# Notebook: antibody variants against a putative quinol monooxygenase

The target was a putative quinol monooxygenase from Gammaproteobacteria, a presumed quinol-oxidizing enzyme; the sequence used may be only one of its domains. The binder was an antibody Fv, a paired heavy-chain and light-chain variable domain. Both the structures and the effects of each change were worked out by computer from the modelled interfaces; nothing was measured at the bench.

Target sequence: MSDVPYILLVNATVKPEYLTEVLEAAAVTLAHTLREPGCVAFHQTAYAQDPTHLCFFEYFASEAAHAEHMAQPYTQAFMTLLEGKLMSAPDMQRLTLAYAG

Starting design, heavy chain then light chain: VH: EVQLQESGPSLVKPSQTLSLTCSVTGDSVTSVYWSWIRKFPGNKLEYMGYITVTGDTYYHPSLKSRISITRDTSKNQYYLQLNSVTTEDTATYYCASGLASVWGAGTTVTVSS VL: DIVLTQSPATLSVTPGDSVSLSCRASQSVSGYLHWYQQKSHESPRLLIKYASTLESGIPSRFSGSGSGTDFTLSINSVETEDFGMYFCQQVISKPSTFGGGTKLEIK

Structure prediction before any mutation:
């Protein structure tokens, strides 16, 4: 089996009163995530017209690399911090590469 | 601490509408998103849908044509309405917070002639 | 829909035994898997969130492991209050789905 990239697009809308807290925690988590050998790219973005609507582009070298990311203490801590702070359930979509730059 | 309690009829006839109420205490019905989940005979659980903090809804695709989830902020309640029920809708119905971190006690509904 | 298959359907043990309950997903859920306990005449209780994080107030004899498609709930030294049903739930893909359950019963 070849290493097929594991790419996840995560959409989550944060309650406005928690936005600053969530963004600060997301930045800390990102710093750790970018050191993972299996993390190819990880972009934390928000909708320009709705800054509470976060959109994370998570690009890992393989499914195993993403699973390793999910097991990290900092990832687990971030997921726990989000509890009660979202407007709705997160939406997660698997993506495949069309082209890469 | 959040507490959830379902109420409604225990028996509904086929083709009728099942209507259930979830009473929320210890938190506002607008503070998080709230779900309905049901457990069929034989222990199969089904996540039916939720209502968001802003009042938008998500419904399981198989139920979308006949389910409605609403809320009443003045009573701190949210509701399930399931139209055109059949015997296959016989289940224990639970209200729950979010994706099911806190559950109500459950109410058993039988659909029978 | 992502199908979660729990095994065994029934597990008979003596208090003090250590046990493992399996949950297998039809496609990867990465680490987006929760575990619940439901005792007779009670509502479900969240035990483990995101595969391995213990919910506040849950005894440390419970632990979760696994990722992707294969997940395990472990109970180290089963106590009499642990008997009941155990369910897994995936939260990566809508609709969220549950496994069929494992009944933990006294031998």
């Amino acid at each position: 089996m070849s290493d097929v990239p594991y790419i996840l697009l995560v959409n989550a809308t944060v309650k406005p009163e928690y936005l600053t807290e969530v963004l600060e925690a997301a930045a800390v988590t990102l710093a750790h995530t970018l050191r993972e050998p299996g993390c190819v790219a990880f972009h934390q973005t928000a909708y320009a017209q709705d800054p509470t609507h976060l959109c994370f582009f998570e690009y890992f070298a393989s499914e195993a690399a993403h699973a390793e990311h999910m097991a990290q203490p900092y990832t687990q801590a971030f997921m726990t911090l989000l509890e009660g702070k979202l407007m709705s359930a997160p939406d997660m979509q698997r993506l495949t590469l069309a082209y890469a730059g | 601490e959040v507490q959830l309690q379902e109420s409604g009829p225990s028996l509904v006839k086929p083709s009728q509408t099942l209507s259930l109420t979830c009473s929320v205490t210890g938190d506002s019905v607008t503070s998080v998103y709230w779900s309905w989940i049901r457990k069929f005979p034989g222990n199969k659980l089904e996540y039916m849908g939720y209502i968001t903090v802003t009042g938008d809804t998500y419904y399981h695709p198989s139920l979308k044509s006949r389910i409605s989830i609403t809320r009443d902020t003045s009573k701190n309640q949210y509701y399930l309405q399931l139209n055109s029920v059949t015997t296959e809708d016989t289940a224990t119905y639970y209200c729950a917070s979010g994706l099911a971190s806190v559950w109500g006690a459950g109410t058993t509904v039988t659909v029978s002639s | 829909d992502i199908v979660l298959t729990q095994s065994p359907a029934t597990l008979s043990v003596t208090p003090g035994d250590s046990v493992s309950l399996s949950c297998r997903a039809s496609q990867s859920v990465s680490g987006y898997l929760h575990w619940y306990q439901q005792k007779s005449h009670e509502s479900p209780r969240l035990l483990i969130k995101y595969a391995s994080t213990l919910e506040s107030g849950i005894p440390s004899r419970f632990s979760g492991s696994g990722s992707g498609t294969d997940f395990t709930l472990s109970i180290n030294s089963v106590e009499t209050e642990d008997f009941g049903m155990y369910f897994c739930q995936q939260v990566i893909s809508k609709p969220s789905t549950f496994g069929g359950g494992t009944k933990l019963e006294i031998k």

Residues are numbered sequentially along each chain, not by an antibody scheme.

The modelled site has two parts. One is a largely nonpolar patch of helix and strand, with target residues Tyr6, Leu8, Met70, Met79 and Met92, edged by the polar Glu63, His66 and Gln76. The light chain covered it. The other is a loop running from Glu83 to Pro90, with Lys15 nearby, which mostly faced the heavy chain. Each variant below was compared with the running best, which at first was the starting design.

## Light-chain Tyr50Pro

This change fell in CDR-L2. The Tyr50Pro variant was predicted to bind the target far worse than the running best, so Tyr50 stayed. In the running best, light-chain Tyr50 made a backbone hydrogen bond to target Gln76 and rested its ring against target Met79. With proline, the model gave no placement reliable enough to read contacts from. A likely reason is that proline lacks the aromatic ring and stiffens the backbone.

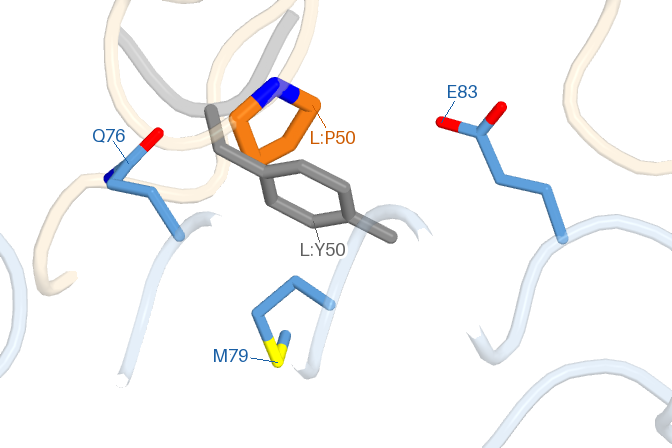
Close-up of light-chain Tyr50Pro laid onto the earlier design's pose, with the old side chain in gray, the new one in orange and target Gln76, Met79 and Glu83 in blue. These views use one predicted model apiece and draw its polar contacts as dashes; only those that persist from model to model count as bonds in the text.

## Light-chain Tyr32Arg

This change fell in CDR-L1. With Tyr32Arg, predicted binding came out far weaker than for the running best, and the change was dropped. Light-chain Tyr32 had lain against target Met70, Met79 and Met92. The arginine variant had no trustworthy pose. Placing a positive charge where an aromatic ring had met three nonpolar methionines probably cost more than it returned.

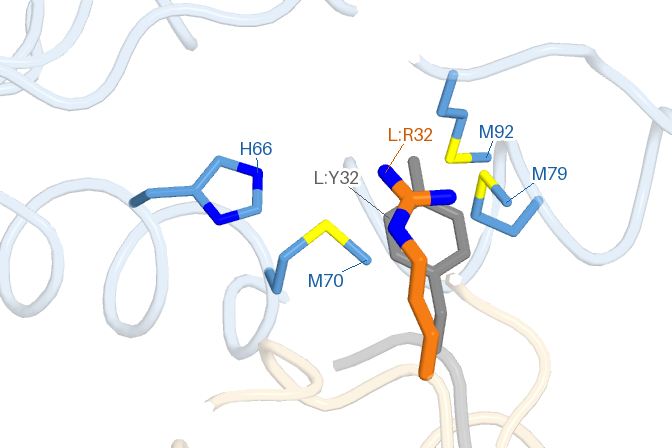
Close-up of light-chain Tyr32Arg, with target His66, Met70, Met79 and Met92.

## Heavy-chain Val32Pro

This change fell in CDR-H1. By the model's reckoning, the Val32Pro variant was a much weaker binder than the running best, and valine was kept. Heavy-chain Val32 had only grazed target Lys15 and Gly84, so lost contact alone hardly accounts for the drop. No dependable pose came back for the variant. Proline's rigidity may have disturbed the loop, which also carries Ser31 and Tyr33.

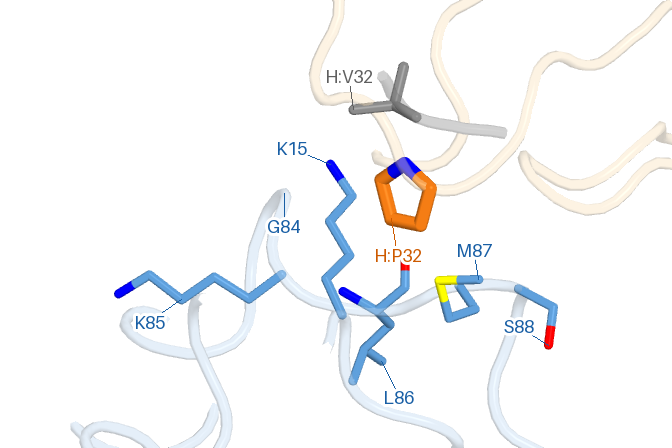
Close-up of heavy-chain Val32Pro laid onto the earlier design's pose, with target Lys15, Gly84, Lys85, Leu86, Met87 and Ser88.

## Heavy-chain Tyr33Thr

This change also fell in CDR-H1. The Tyr33Thr variant was set against the running best, and its predicted binding was found to be far inferior; tyrosine stayed. Heavy-chain Tyr33 had covered target Ser88 and Ala89 in the loop. The threonine variant could not be placed with confidence. Threonine is much smaller and has no ring, so it probably left this stretch of loop poorly covered.

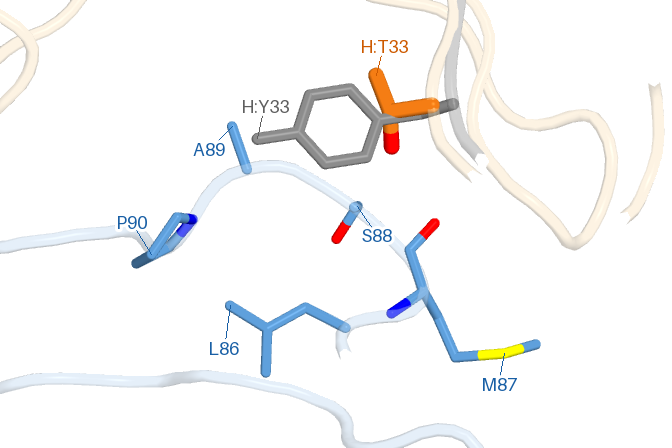
Close-up of heavy-chain Tyr33Thr laid onto the earlier design's pose, with target Leu86, Met87, Ser88, Ala89 and Pro90.

## Heavy-chain Gly98Glu

This change fell in CDR-H3. Incorporating Gly98Glu was predicted to boost affinity, and the change was carried forward. Heavy-chain Gly98 had made no steady contact with the target. Glu98 formed a side-chain hydrogen bond to the backbone of target Gly84, and the neighboring heavy-chain Leu99 now lay against target Glu83. The gain plausibly came from giving a bare position a polar side chain long enough to reach the loop.

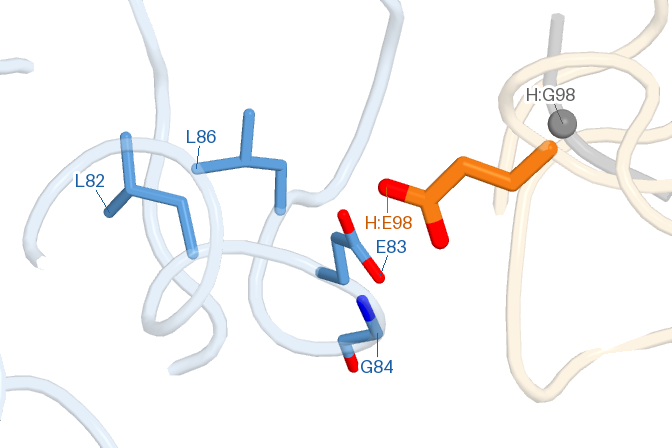
Close-up of heavy-chain Gly98Glu, with target Leu82, Glu83, Gly84 and Leu86.

## Heavy-chain Asp56Thr

This change fell in CDR-H2. The Asp56Thr variant was predicted to bind the target about as well as the running best, which was left unchanged. Neither heavy-chain Asp56 nor Thr56 made a steady contact with the target. That fits the flat result: the position seems to lie outside the working interface, and removing its negative charge made little difference.

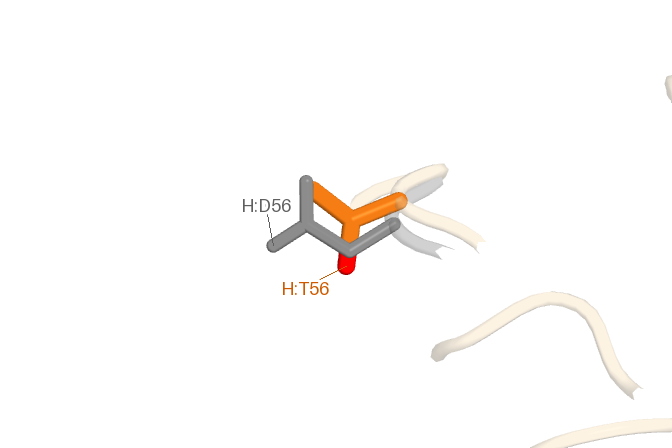
Close-up of heavy-chain Asp56Thr, with no target residue close enough to be drawn.

## Light-chain Ile92Phe

This change fell in CDR-L3. With Ile92Phe, predicted binding came out stronger than for the running best, and phenylalanine was carried forward. Light-chain Ile92 had made only slight contact with target Tyr6 and Met92; Phe92 settled against target Leu8 and Met92. Nearby, light-chain Ser30 exchanged its hydrogen bond to target His66 for one to target Tyr6, and light-chain Ser28 lost its packing on target Glu63. The larger aromatic side chain probably covered the nonpolar patch better.

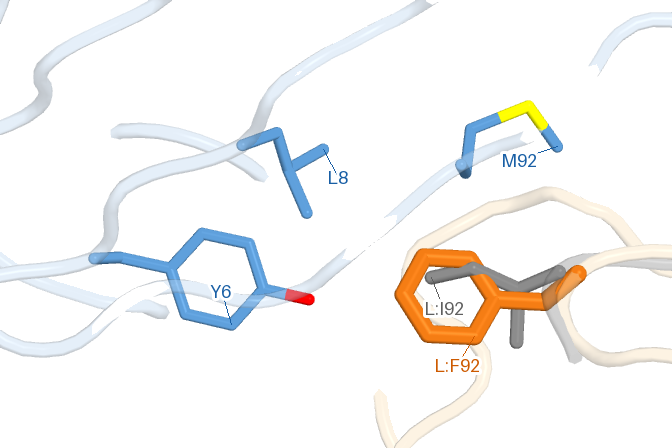
Close-up of light-chain Ile92Phe, with target Tyr6, Leu8 and Met92.

## Light-chain Gly31Met

This change fell in CDR-L1. By the model's reckoning, the Gly31Met variant was a much weaker binder than the running best, and glycine stayed. Light-chain Gly31 had only brushed target Met70, whereas Met31 packed against it. Light-chain Ser30 moved its hydrogen bond from target Tyr6 back to target His66, and light-chain Glu55 no longer sat near the like-charged target Glu83. These contacts do not explain so large a drop.

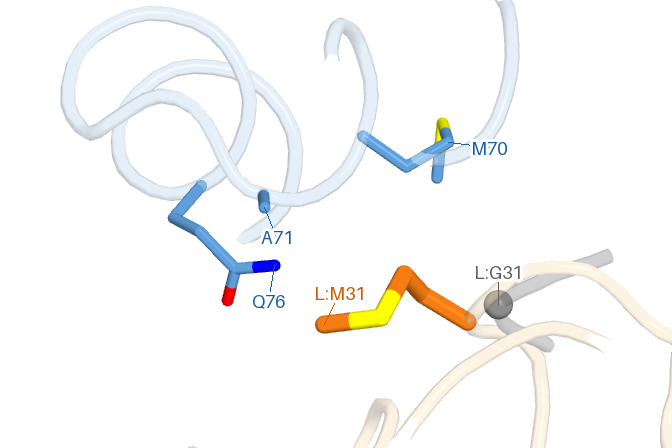
Close-up of light-chain Gly31Met, with target Met70, Ala71 and Gln76.

## Heavy-chain Tyr33Asn

This change returned to CDR-H1. The Tyr33Asn variant was set against the running best, and its predicted binding was found to be far inferior, so tyrosine remained. Heavy-chain Tyr33 still covered target Ser88 and Ala89; with asparagine, no pose was reliable. Like threonine at this position, asparagine is small and lacks a ring, which again suggests that the loop needs a broad aromatic side chain here.

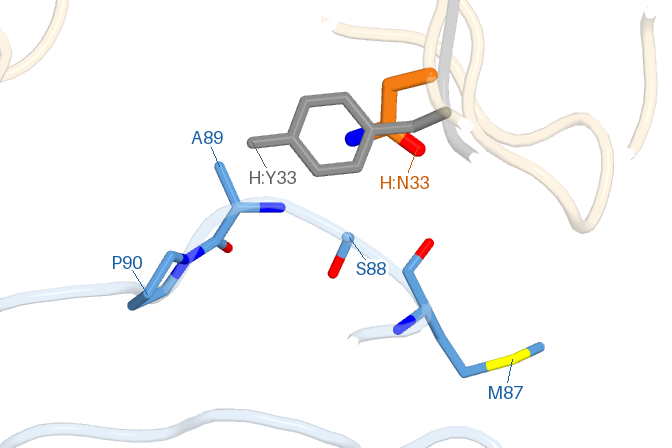
Close-up of heavy-chain Tyr33Asn, with target Met87, Ser88, Ala89 and Pro90.

## Heavy-chain Val53His

This change fell in CDR-H2. Incorporating Val53His was predicted to reduce affinity greatly, and valine was kept. Heavy-chain Val53 had paired with target Met87 through a backbone-to-backbone hydrogen bond and had also packed on that methionine. The histidine variant gave no firm pose. A bulkier, more polar side chain was probably a poorer partner for methionine than compact, nonpolar valine.

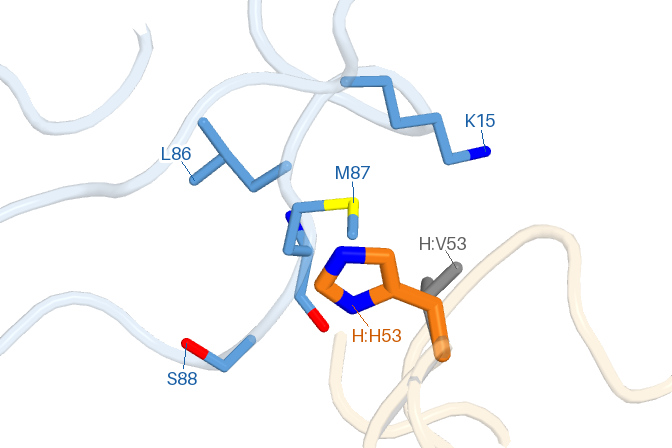
Close-up of heavy-chain Val53His laid onto the earlier design's pose, with target Lys15, Leu86, Met87 and Ser88.

## Light-chain Ser30Phe with Thr53His

These two changes, in CDR-L1 and CDR-L2, were made together. The Ser30Phe, Thr53His variant was predicted to bind the target better than the running best, and both were carried forward. Light-chain Ser30 had hydrogen-bonded to target Tyr6; Phe30 packed against target Tyr6, His66 and Arg94. Light-chain Thr53 had hydrogen-bonded to target Gln76; His53 packed on Gln76 and its side chain hydrogen-bonded to the backbone of target Met70. Elsewhere, light-chain Tyr32 reached target Leu8, Phe92 reached target Gln93, and Gly68 made a backbone hydrogen bond to target Glu63. Both larger side chains added contact, but this variant could not divide the credit.

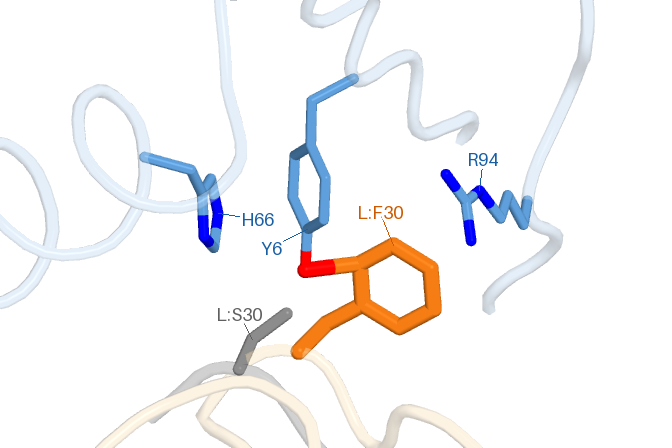
Close-up of light-chain Ser30Phe, with target Tyr6, His66 and Arg94.

## Heavy-chain Glu98His with light-chain Phe30Leu

One change fell in CDR-H3 and the other in CDR-L1. With Glu98His and Phe30Leu together, predicted binding came out far weaker than for the running best, and neither was kept. Heavy-chain Glu98 had hydrogen-bonded to the backbone of target Gly84, and light-chain Phe30 had packed on target Tyr6, His66 and Arg94. No reliable pose showed what replaced those contacts, and the pairing leaves open which change did the harm.

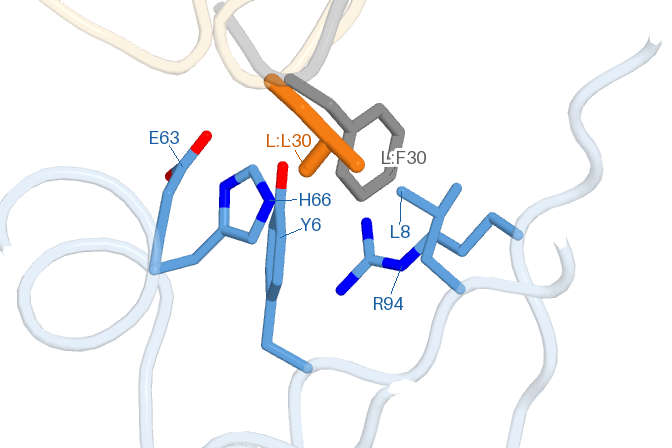
Close-up of light-chain Phe30Leu laid onto the earlier design's pose, with target Tyr6, Leu8, Glu63, His66 and Arg94.

## Heavy-chain Tyr50Arg

This change fell in CDR-H2. By the model's reckoning, the Tyr50Arg variant was a much weaker binder than the running best, and tyrosine stayed. Heavy-chain Tyr50 had packed on target Ala89. The arginine variant had no dependable pose. Alanine offers a charged side chain little to pair with, so losing the aromatic ring was probably not repaid.

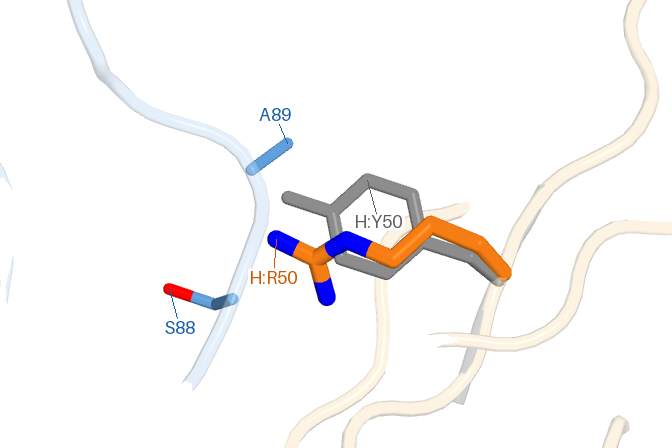
Close-up of heavy-chain Tyr50Arg laid onto the earlier design's pose, with target Ser88 and Ala89.

## Light-chain Phe30Ser

This change restored the original CDR-L1 residue while keeping light-chain His53. The Phe30Ser variant was set against the running best, and its predicted binding was found to be indistinguishable; Phe30 stayed in place. Phe30 had packed on target Tyr6, His66 and Arg94, while Ser30 hydrogen-bonded to Tyr6 and His66. Packing by heavy-chain Leu99 on target Glu83, light-chain Tyr32 on Leu8 and light-chain Phe92 on Gln93 was lost. Serine's polar contacts may have made up for this. The result also suggests that His53 brought much of the earlier paired gain.

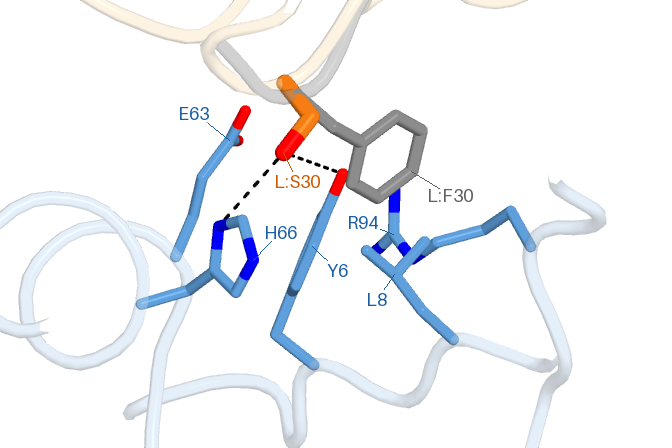
Close-up of light-chain Phe30Ser, with target Tyr6, Leu8, Glu63, His66 and Arg94.

## Light-chain Phe30Asp

This change tested the same CDR-L1 position. Incorporating Phe30Asp was predicted to reduce affinity greatly, and Phe30 was retained. Asp30 hydrogen-bonded to target Tyr6 and His66 and packed on Tyr6, but the contact with Arg94 was gone. So were light-chain Tyr32's packing on target Leu8, Phe92's on Gln93 and Gly68's backbone hydrogen bond to Glu63. Since serine made the same two hydrogen bonds without the penalty, aspartate's negative charge is a plausible cause.

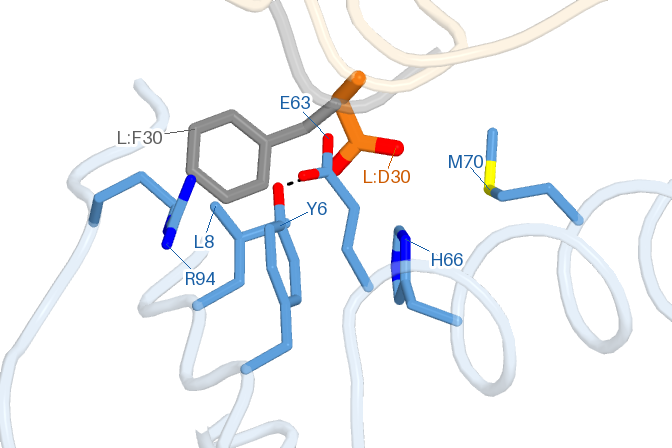
Close-up of light-chain Phe30Asp, with target Tyr6, Leu8, Glu63, His66, Met70 and Arg94.

## The overall best design

The overall best carried heavy-chain Gly98Glu and light-chain Ile92Phe, Ser30Phe and Thr53His. It was predicted to bind far better than the starting design.

Final design, heavy chain then light chain: VH: EVQLQESGPSLVKPSQTLSLTCSVTGDSVTSVYWSWIRKFPGNKLEYMGYITVTGDTYYHPSLKSRISITRDTSKNQYYLQLNSVTTEDTATYYCASELASVWGAGTTVTVSS VL: DIVLTQSPATLSVTPGDSVSLSCRASQSVFGYLHWYQQKSHESPRLLIKYASHLESGIPSRFSGSGSGTDFTLSINSVETEDFGMYFCQQVFSKPSTFGGGTKLEIK

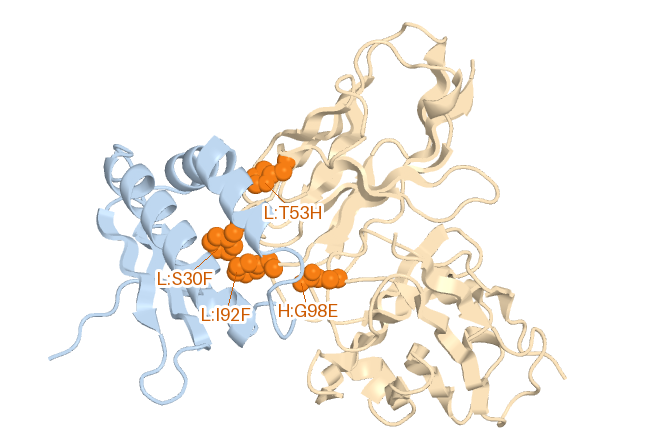
The whole final complex, with the target in pale blue, the binder in pale orange and the side chains that differ from the start as orange spheres.

## What this target wants from a binder

On the target's loop, the predictions favored heavy-chain tyrosines at 33 and 50, against Ser88 and Ala89, and a compact nonpolar residue at 53 against Met87. Small polar replacements at 33, arginine at 50 and histidine at 53 all fared far worse. Glutamate at heavy-chain 98 was favored for reaching the backbone of Gly84.

On the helix and strand patch, the predictions favored aromatic light-chain residues: Tyr32 and Tyr50 near the methionines, and Phe92 against Leu8 and Met92. Histidine at 53 looked useful beside Met70 and Gln76, though it was never tried alone in the design that preceded it. Light-chain 30 accepted phenylalanine or serine, but not aspartate; leucine was tried only alongside another change, so its own effect is unknown.

The predictions advise against arginine at light-chain 32, proline at heavy-chain 32 or light-chain 50, and methionine at light-chain 31, the last for reasons the contacts leave unclear. Heavy-chain 56 appeared free to vary, at least from aspartate to threonine.